Student: The target is a Snf2 family protein from Tetragenococcus muriaticus, possibly a single domain: MLSFQVSKGTDGFDLSIHYDFDKVYQYYGWALFSGQIVELSAEQMDIYLTMKQLLKRLEKPVITYPQAELSVLFKQVLPLLEKIGEVQVDQQVYQYISNEPLFLRFYLKNVKE

The starting antibody Fv is: VH: QVQLVQSGAEVKKPGESVKVSCKASGYTYTNYFMHWVRQAPGQGLEWMGWIHIGTGNTQYNEKFKGRVTITADKSTSTAYMELSSLRSEDTAVYYCARLRLKKAYWGQGTTVTVSS VL: DIQMTQSPSSLSASVGDRVTITCKASQNIDYRLAWYQQKPGKAPKLLISSATTLQSGVPSRFSGSGSGTDFTLTISSLQPEDFATYFCQQLLYSPRTFGQGTKVEIK

Predicted starting complex, target first:
């Protein structure tokens, strides 16, 4: 089981992995983890591989979310990651969840379409 | 089956330190958080900190910052909690725990008594 | 820190009674709440995970409900072995925080 953390970084909010699989055998649905074989469902493998491909593309050890995307992180990303590991969020991050841009709120309220 | 086995009870004087161990059995892997939680007599549960066994990363409750040190030996799957400058109000049962969203494992508890 | 506030702090009840314990989180934690039972001299035992999921081996008289900030543990027909202290815990934010506990005593 993997371990993920969300923390406040310099450029936003960093989603990181504490300790990764040693090796993944995607065609068998297996991962090598601390000297043991772990079986992953097709959904779990897809979640993991999508995250790893994003990390490779970013060439960074973390995925950084701007404050405007915290709702996506909390509502969509974290529940998916909880299917392949445990997640914890540094408490300071909460302070930023309800801090929406005022003009965005005002714009959405006045656009009645 | 996962079991968390803690070291035995301790009697200490104010100003001394205590180090409690917690060995995880039934696992050989190191990718998890170990939490330390204490409970004073007749009181609730108070979170002290965590360590990630595989990386050695820690976070401490600010109430204990400067007095608590959490370490791990990943080769033996053993976590340690050391509390320094003990006071009478540190008398409590100290637990290690694996606190996951869907499962929890608790050590049997270690009673630490601090008396003059 | 995320505060977890339980109500009541204690209650007296008879065998067969319906018991309701509430827990309020100071911040939205969605479903990431656990309920524990603790008997004297013992470590806490997990009863309910993810606000509503009954743990294996826990009697069906126990149930959990709620989401967001307001959560309830219900014991539909209290049994002699249920006299204990009950705690809630949030599992979204670090530090992991606990409610102050609710002691269920024999009337």
């Amino acid at each position: 089981m993997l371990s993920f953390q969300v923390s406040k970084g310099t450029d936003g909010f960093d989603l990181s992995i504490h300790y990764d699989f040693d090796k993944v055998y995607q065609y068998y649905g297996w991962a090598l983890f601390s000297g043991q074989i772990v079986e992953l469902s097709a959904e779990q493998m897809d979640i993991y591989l999508t995250m790893k491909q994003l990390l490779k593309r970013l060439e960074k050890p973390v995925i950084t979310y701007p404050q405007a995307e915290l709702s996506v992180l909390f509502k969509q990303v974290l529940p998916l990651l909880e299917k392949i590991g445990e997640v914890q969020v540094d408490q300071q991050v909460y302070q930023y969840i309800s801090n929406e841009p005022l003009f965005l709120r005002f714009y959405l309220k006045n656009v009645k379409e | 089956q996962v079991q968390l086995v803690q070291s035995g009870a301790e009697v200490k004087k104010p100003g001394e330190s205590v180090k409690v161990s917690c060995k995880a059995s039934g696992y050989t892997y190191t990718n998890y958080f170990m939490h330390w939680v204490r409970q004073a007599p007749g009181q609730g549960l108070e979170w002290m900190g965590w360590i990630h066994i595989g990386t050695g990363n820690t976070q401490y409750n600010e109430k204990f910052k400067g007095r608590v040190t959490i370490t791990a030996d990943k080769s033996t799957s053993t976590a340690y909690m050391e509390l320094s400058s003990l006071r009478s109000e540190d008398t409590a049962v100290y637990y290690c725990a694996r606190l996951r969203l869907k499962k929890a494992y608790w050590g049997q508890g270690t009673t630490v008594t601090v008396s003059s | 820190d995320i505060q977890m506030t339980q109500s009541p702090s204690s209650l007296s009840a008879s065998v067969g009674d319906r018991v309701t314990i509430t827990c309020k989180a100071s911040q939205n934690i969605d479903y990431r709440l656990a309920w524990y039972q603790q008997k004297p001299g013992k470590a806490p035992k997990l009863l309910i995970s993810s606000a509503t999921t009954l743990q294996s081996g826990v009697p069906s008289r126990f149930s959990g409900s709620g989401s967001g900030t307001d959560f309830t543990l219900t014991i539909s027909s209290l049994q002699p072995e249920d006299f204990a202290t009950y705690f809630c815990q949030q599992l979204l934010y670090s530090p992991r925080t606990f409610g102050q506990g609710t002691k269920v005593e024999i009337k």

Where do they meet?

Tutor: Binder residues carry H: or L: for heavy or light chain, target residues have no prefix, and numbering is sequential along each chain. The heavy chain covers S3, H18, Y19, E86 and Q88. The light chain meets acidic E82, lies against F74 and Y94, and pairs backbones with the strand at V89. All structures and binding outcomes here come from a model, not from measurement.

Student: How does the first step, F to L at position H:33, affect complex formation?

Tutor: It is predicted to be strongly disfavoured. The phenylalanine ring sits against S3, H18, E86 and Q88, and with leucine no reliable pose emerges. A smaller, branched side chain probably cannot replace that broad face. The starting design remains the template, our best so far.

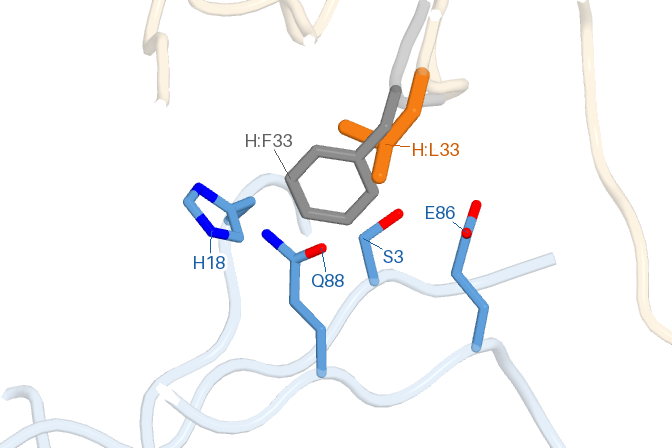
F to L at position H:33, overlaid on the earlier pose near S3, H18, E86 and Q88, with the old side chain gray, the new orange and target residues blue. The close-ups each come from a single predicted structure, whose polar contacts are dashed; the text goes by what most predictions agree on, which may be fewer bonds.

Student: What do Y to F at position L:93 and P to N at position L:95 mean for target engagement?

Tutor: Stronger engagement is predicted. Without its hydroxyl, the CDR-L3 ring keeps V89 and Y94 and trades F74 for I97, a plausible fit for a greasier side chain. L:N95 adds a hydrogen bond to Q91 that proline's side chain cannot make, although L:S94 loses its backbone bond there. Either mutation could be responsible, and both enter the template.

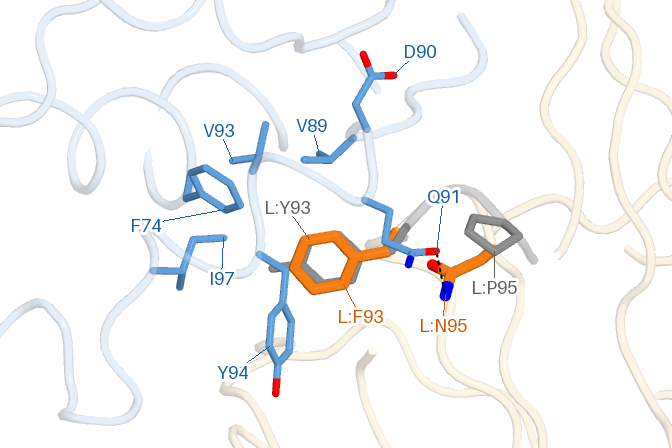
Y to F at position L:93 and P to N at position L:95, with V89, Q91, Y94 and I97.

Student: Is Q to I at position L:27 beneficial, detrimental or neutral?

Tutor: Beneficial, by prediction. Glutamine in CDR-L1 touches Y94, while isoleucine also reaches I97, suggesting that this helical patch rewards a nonpolar partner. The template takes L:I27.

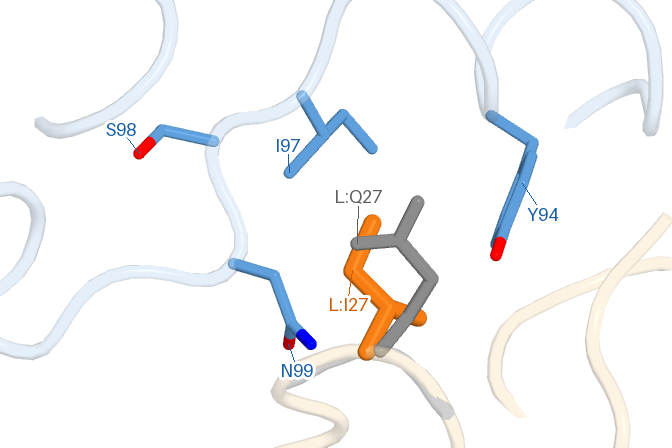
Q to I at position L:27, with Y94 and I97.

Student: How does complex formation respond to R to G at position H:100 with I to Q at position L:27?

Tutor: It is predicted to be disfavoured. Glycine gives up the CDR-H3 contact with E86, glutamine loses I97, and H:N31 loses hydrogen bonds to M1 and S3. Undoing the previous gain probably explains at least some of this. The template stands.

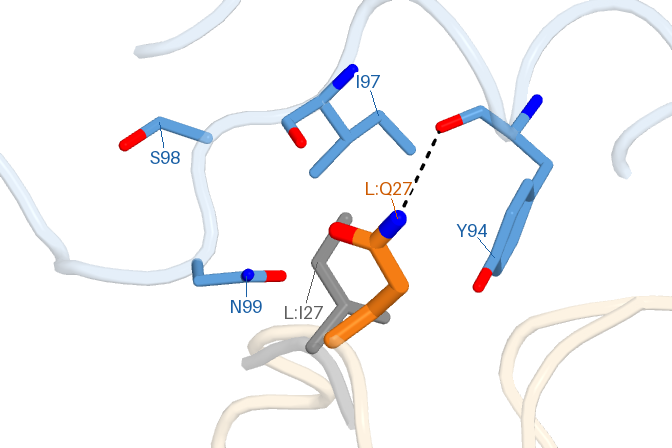
I to Q at position L:27, with Y94 and I97.

Student: What happens to engagement with S to T at position L:94?

Tutor: It is expected to be much weaker. Serine rests against Q88 and pairs backbones with V89. With threonine, the antibody adopts a different pose, placing this residue at I37 and E39. The extra methyl may crowd the original pairing, so serine stays.

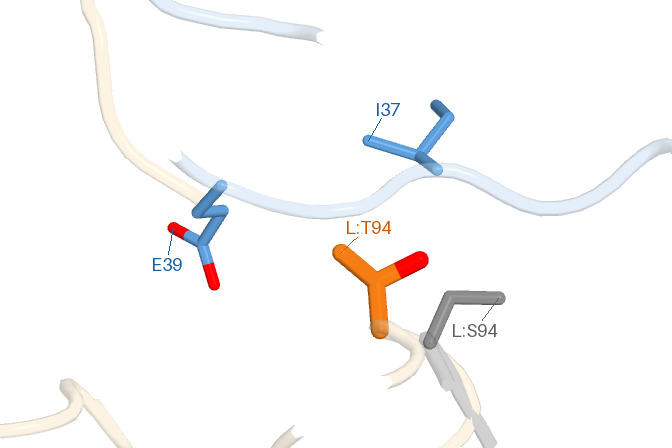
S to T at position L:94 near I37 and E39, with the earlier binder overlaid on the variant's pose.

Student: Which label fits H to L at position H:52, R to N at position L:32 and N to L at position L:95?

Tutor: Strongly detrimental in the model, with no dependable pose. The original side chains provide, respectively, a hydrogen bond to S3, a salt bridge to E82 and a hydrogen bond to Q91. Leucine side chains cannot hydrogen-bond and asparagine has no charge, but the individual costs are unresolved. None is kept.

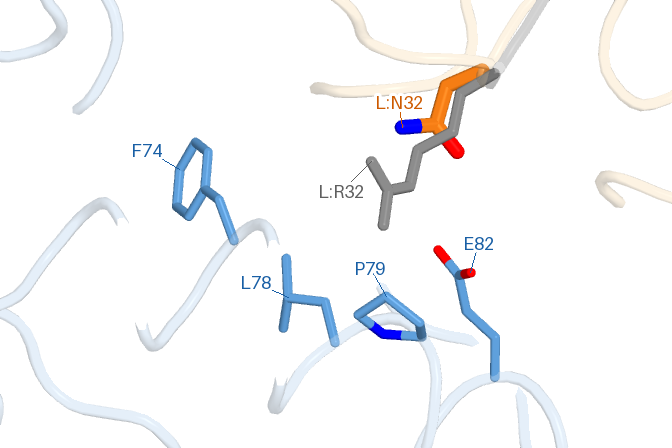
R to N at position L:32, overlaid on the earlier pose near L78, P79 and E82.

Student: What about complex formation with N to S at position H:57, R to T at position H:100 and L to F at position L:33?

Tutor: It is predicted to be favoured, and all three join the template. H:S57 loses the hydrogen bond to H18, H:T100 still lies against E86, and L:33 makes no lasting target contact either way. Elsewhere, H:W47 and the H:Y60 backbone gain Q91, and the H:N31 backbone bonds to S3, while some light-chain contacts go, including L:I27 with I97. The interface may settle differently, but no single mutation earns the credit.

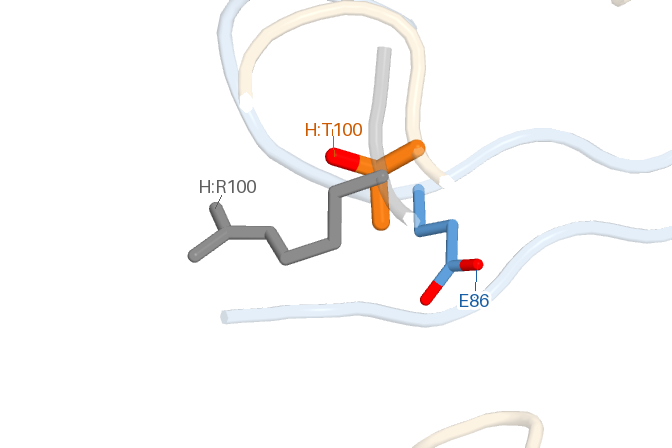
R to T at position H:100, with E86.

Student: How does engagement fare with N to S at position L:95 and R to Y at position L:96?

Tutor: The prediction is weaker engagement, so neither is kept. Serine adds a hydrogen bond to Q91, and tyrosine bonds to Q88, which arginine only grazes. However, H:H35 and H:Y60 lose their bonds to those glutamines, so the new bonds may merely displace existing ones.

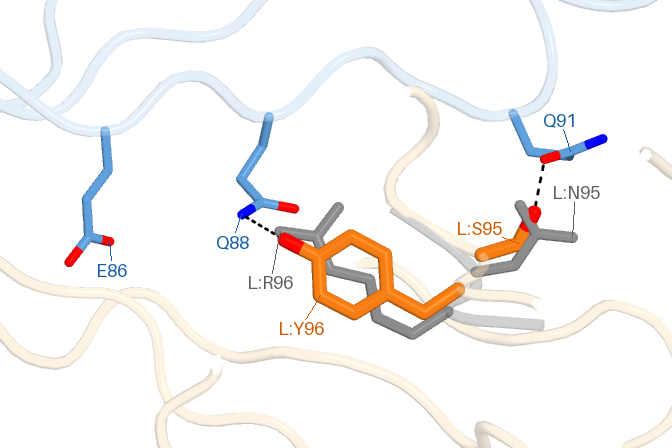
N to S at position L:95 and R to Y at position L:96, with E86, Q88 and Q91.

Student: How would you label N to L at position H:31, Y to H at position L:31 and S to A at position L:94?

Tutor: Detrimental, as modelled. Leucine keeps Y19 but loses asparagine's bonds to M1 and S3. Histidine only brushes E82, where tyrosine makes a hydrogen bond. Alanine preserves backbone pairing with V89 but lacks serine's hydroxyl bond. These polar losses plausibly add up, and the template holds.

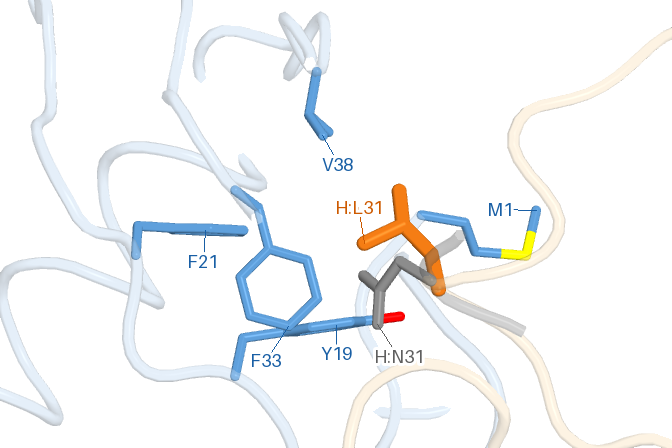
N to L at position H:31 near M1, Y19 and F33, with the earlier binder overlaid on the variant's pose.

Student: What do I to Q at position L:27, F to Y at position L:93 and N to P at position L:95 do to complex formation?

Tutor: It is predicted to be disfavoured, so these reversions are dropped. Glutamine keeps Y94 but misses S98 and F103, which isoleucine now reaches. Tyrosine trades V93 and I97 for F74 and Q91, while proline still touches Q91. This agrees with the earlier hint that nonpolar coverage around Y94 helps.

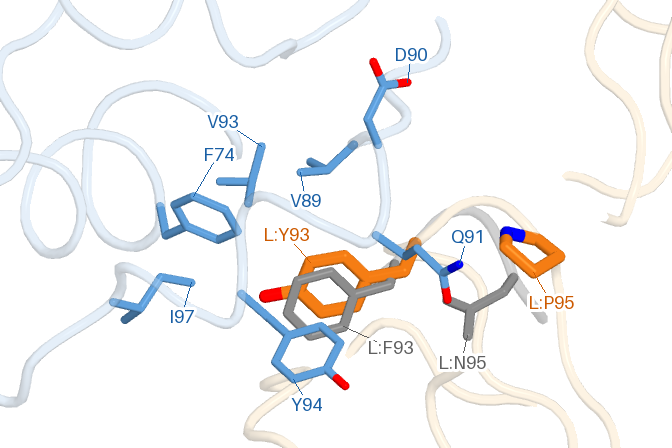
F to Y at position L:93 and N to P at position L:95, with F74, V89, Q91 and Y94.

Student: And engagement after N to G at position H:31, D to Y at position L:30 and N to P at position L:95?

Tutor: Much weaker, by prediction, and no pose is trustworthy. Glycine removes the side chain that bonds to M1 and S3, tyrosine cannot replace aspartate's salt bridge to K75, and proline replaces a polar neighbour of Q91. The blame cannot be divided, and the template is unchanged.

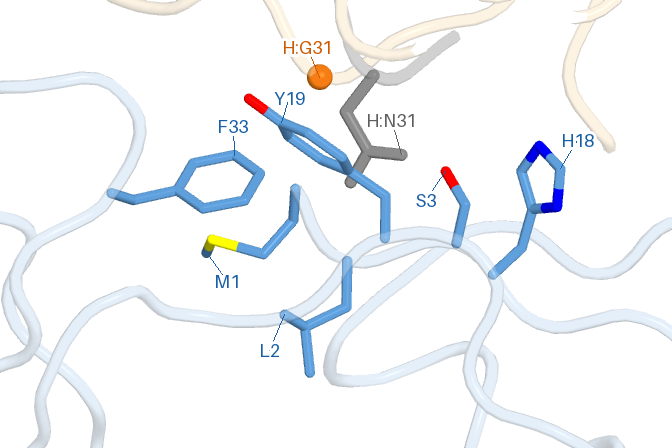
N to G at position H:31, with M1, S3, Y19 and F33.

Student: Which label goes with L to F at position L:92?

Tutor: About neutral in the prediction. Phenylalanine keeps leucine's contacts with F74 and F103 and adds V89 and I97. The contacts do not explain why that brings no gain. Leucine stays.

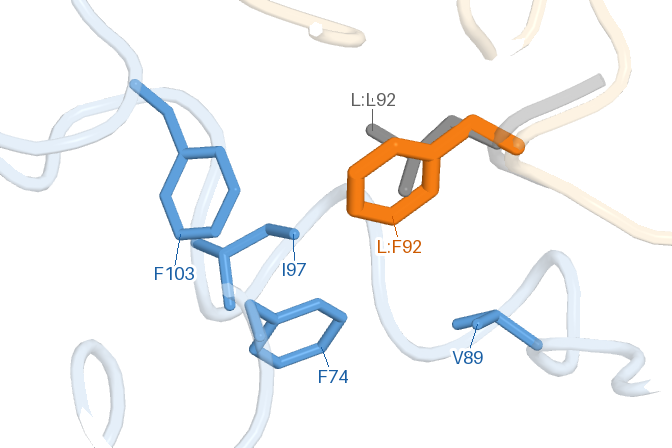
L to F at position L:92, with F74, V89, I97 and F103.

Student: How is complex formation affected by T to M at position H:28, Y to H at position H:32 and F to Y at position H:33?

Tutor: It is predicted to be essentially unaffected, so the template stands. In CDR-H1, H:28 goes from no stable contact to grazing Q36, and H:32 stays marginal. H:Y33 keeps the ring's contacts and adds a hydrogen bond to H18, suggesting that another aromatic is tolerated here.

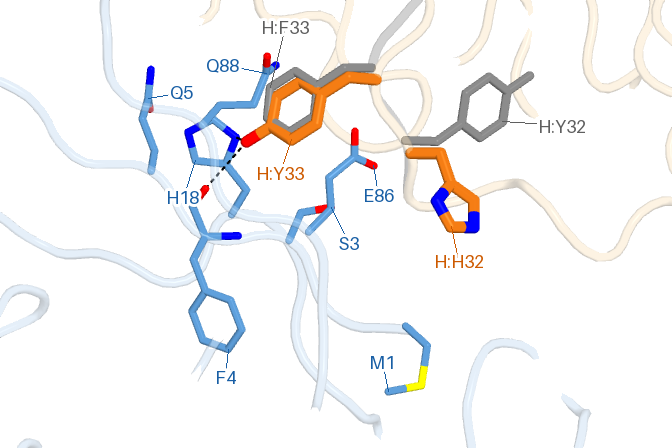
F to Y at position H:33 and Y to H at position H:32, with S3, H18, E86 and Q88.

Student: What does F to I at position H:33 mean for engagement?

Tutor: Far weaker engagement is expected. Isoleucine retains Q88 but loses S3, H18 and E86, and neighbouring H:N31 and H:H35 lose hydrogen bonds. As with leucine, hydrophobicity without a flat ring seems insufficient. Phenylalanine stays.

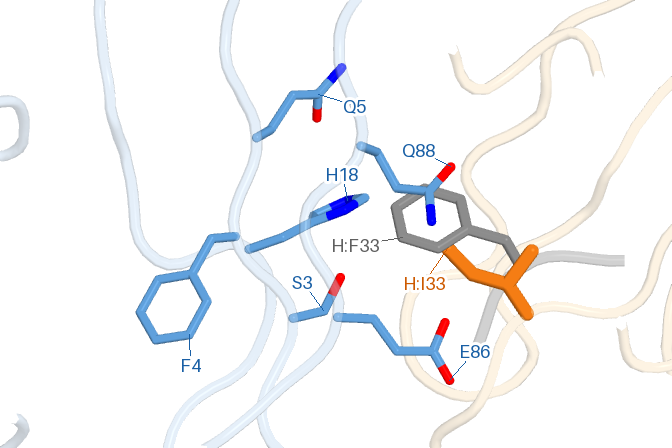
F to I at position H:33, with S3, H18, E86 and Q88.

Student: What is the label for I to L at position L:27, L to I at position L:92 and S to K at position L:94?

Tutor: Strongly detrimental, as computed. L:L27 loses S98 and F103, and L:I92 also loses F103. Lysine gains a salt bridge to D90 but gives up the bonds to V89, and H:N31 and H:F33 lose contacts with S3. The new charge pair apparently cannot compensate, and none is kept.

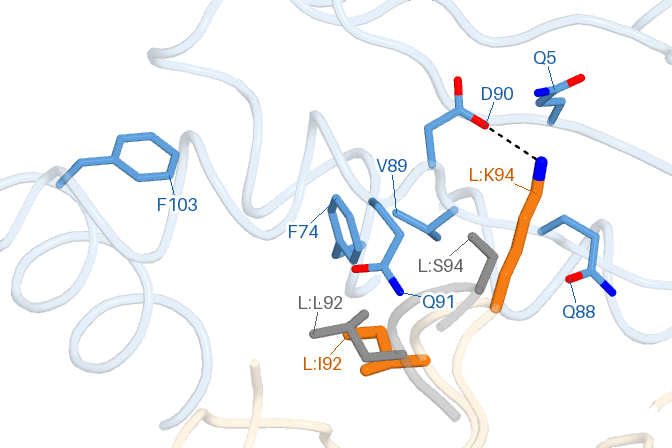
S to K at position L:94 and L to I at position L:92, with F74, V89, D90 and F103.

Student: Which design is best overall?

Tutor: The template from step seven, predicted to bind far better than the start. It carries H:S57, H:T100, L:I27, L:F33, L:F93 and L:N95: VH: QVQLVQSGAEVKKPGESVKVSCKASGYTYTNYFMHWVRQAPGQGLEWMGWIHIGTGSTQYNEKFKGRVTITADKSTSTAYMELSSLRSEDTAVYYCARLTLKKAYWGQGTTVTVSS VL: DIQMTQSPSSLSASVGDRVTITCKASINIDYRFAWYQQKPGKAPKLLISSATTLQSGVPSRFSGSGSGTDFTLTISSLQPEDFATYFCQQLLFSNRTFGQGTKVEIK

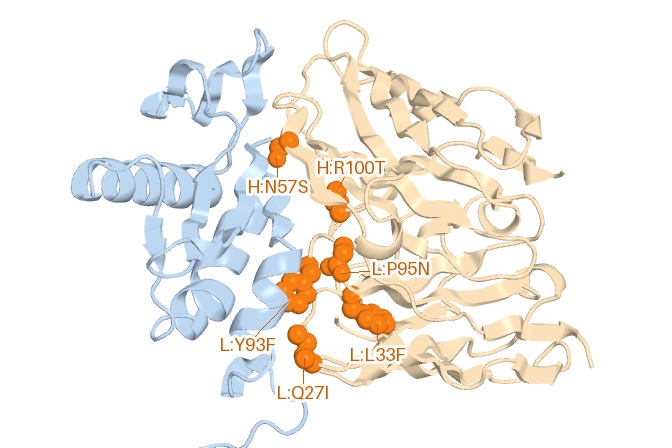
The final complex, with the target pale blue, the binder pale orange and side chains that differ from the start as orange spheres.

Student: What does this target want from a binder?

Tutor: The predictions favour an aromatic ring at H:33, a small serine at L:94 for pairing with V89, and nonpolar isoleucine at L:27 beside Y94. Single mutations support those three. With less certainty, grouped mutations favour L:F93 on the same helical patch, L:N95 beside Q91, H:N31 bonding to M1 and S3, L:Y31 and L:R32 facing E82, and acidic L:D30 facing K75. The predictions argue against branched aliphatics at H:33, extra bulk at L:94 and removing several polar partners at once. Added contacts alone promise little, especially when they displace existing ones.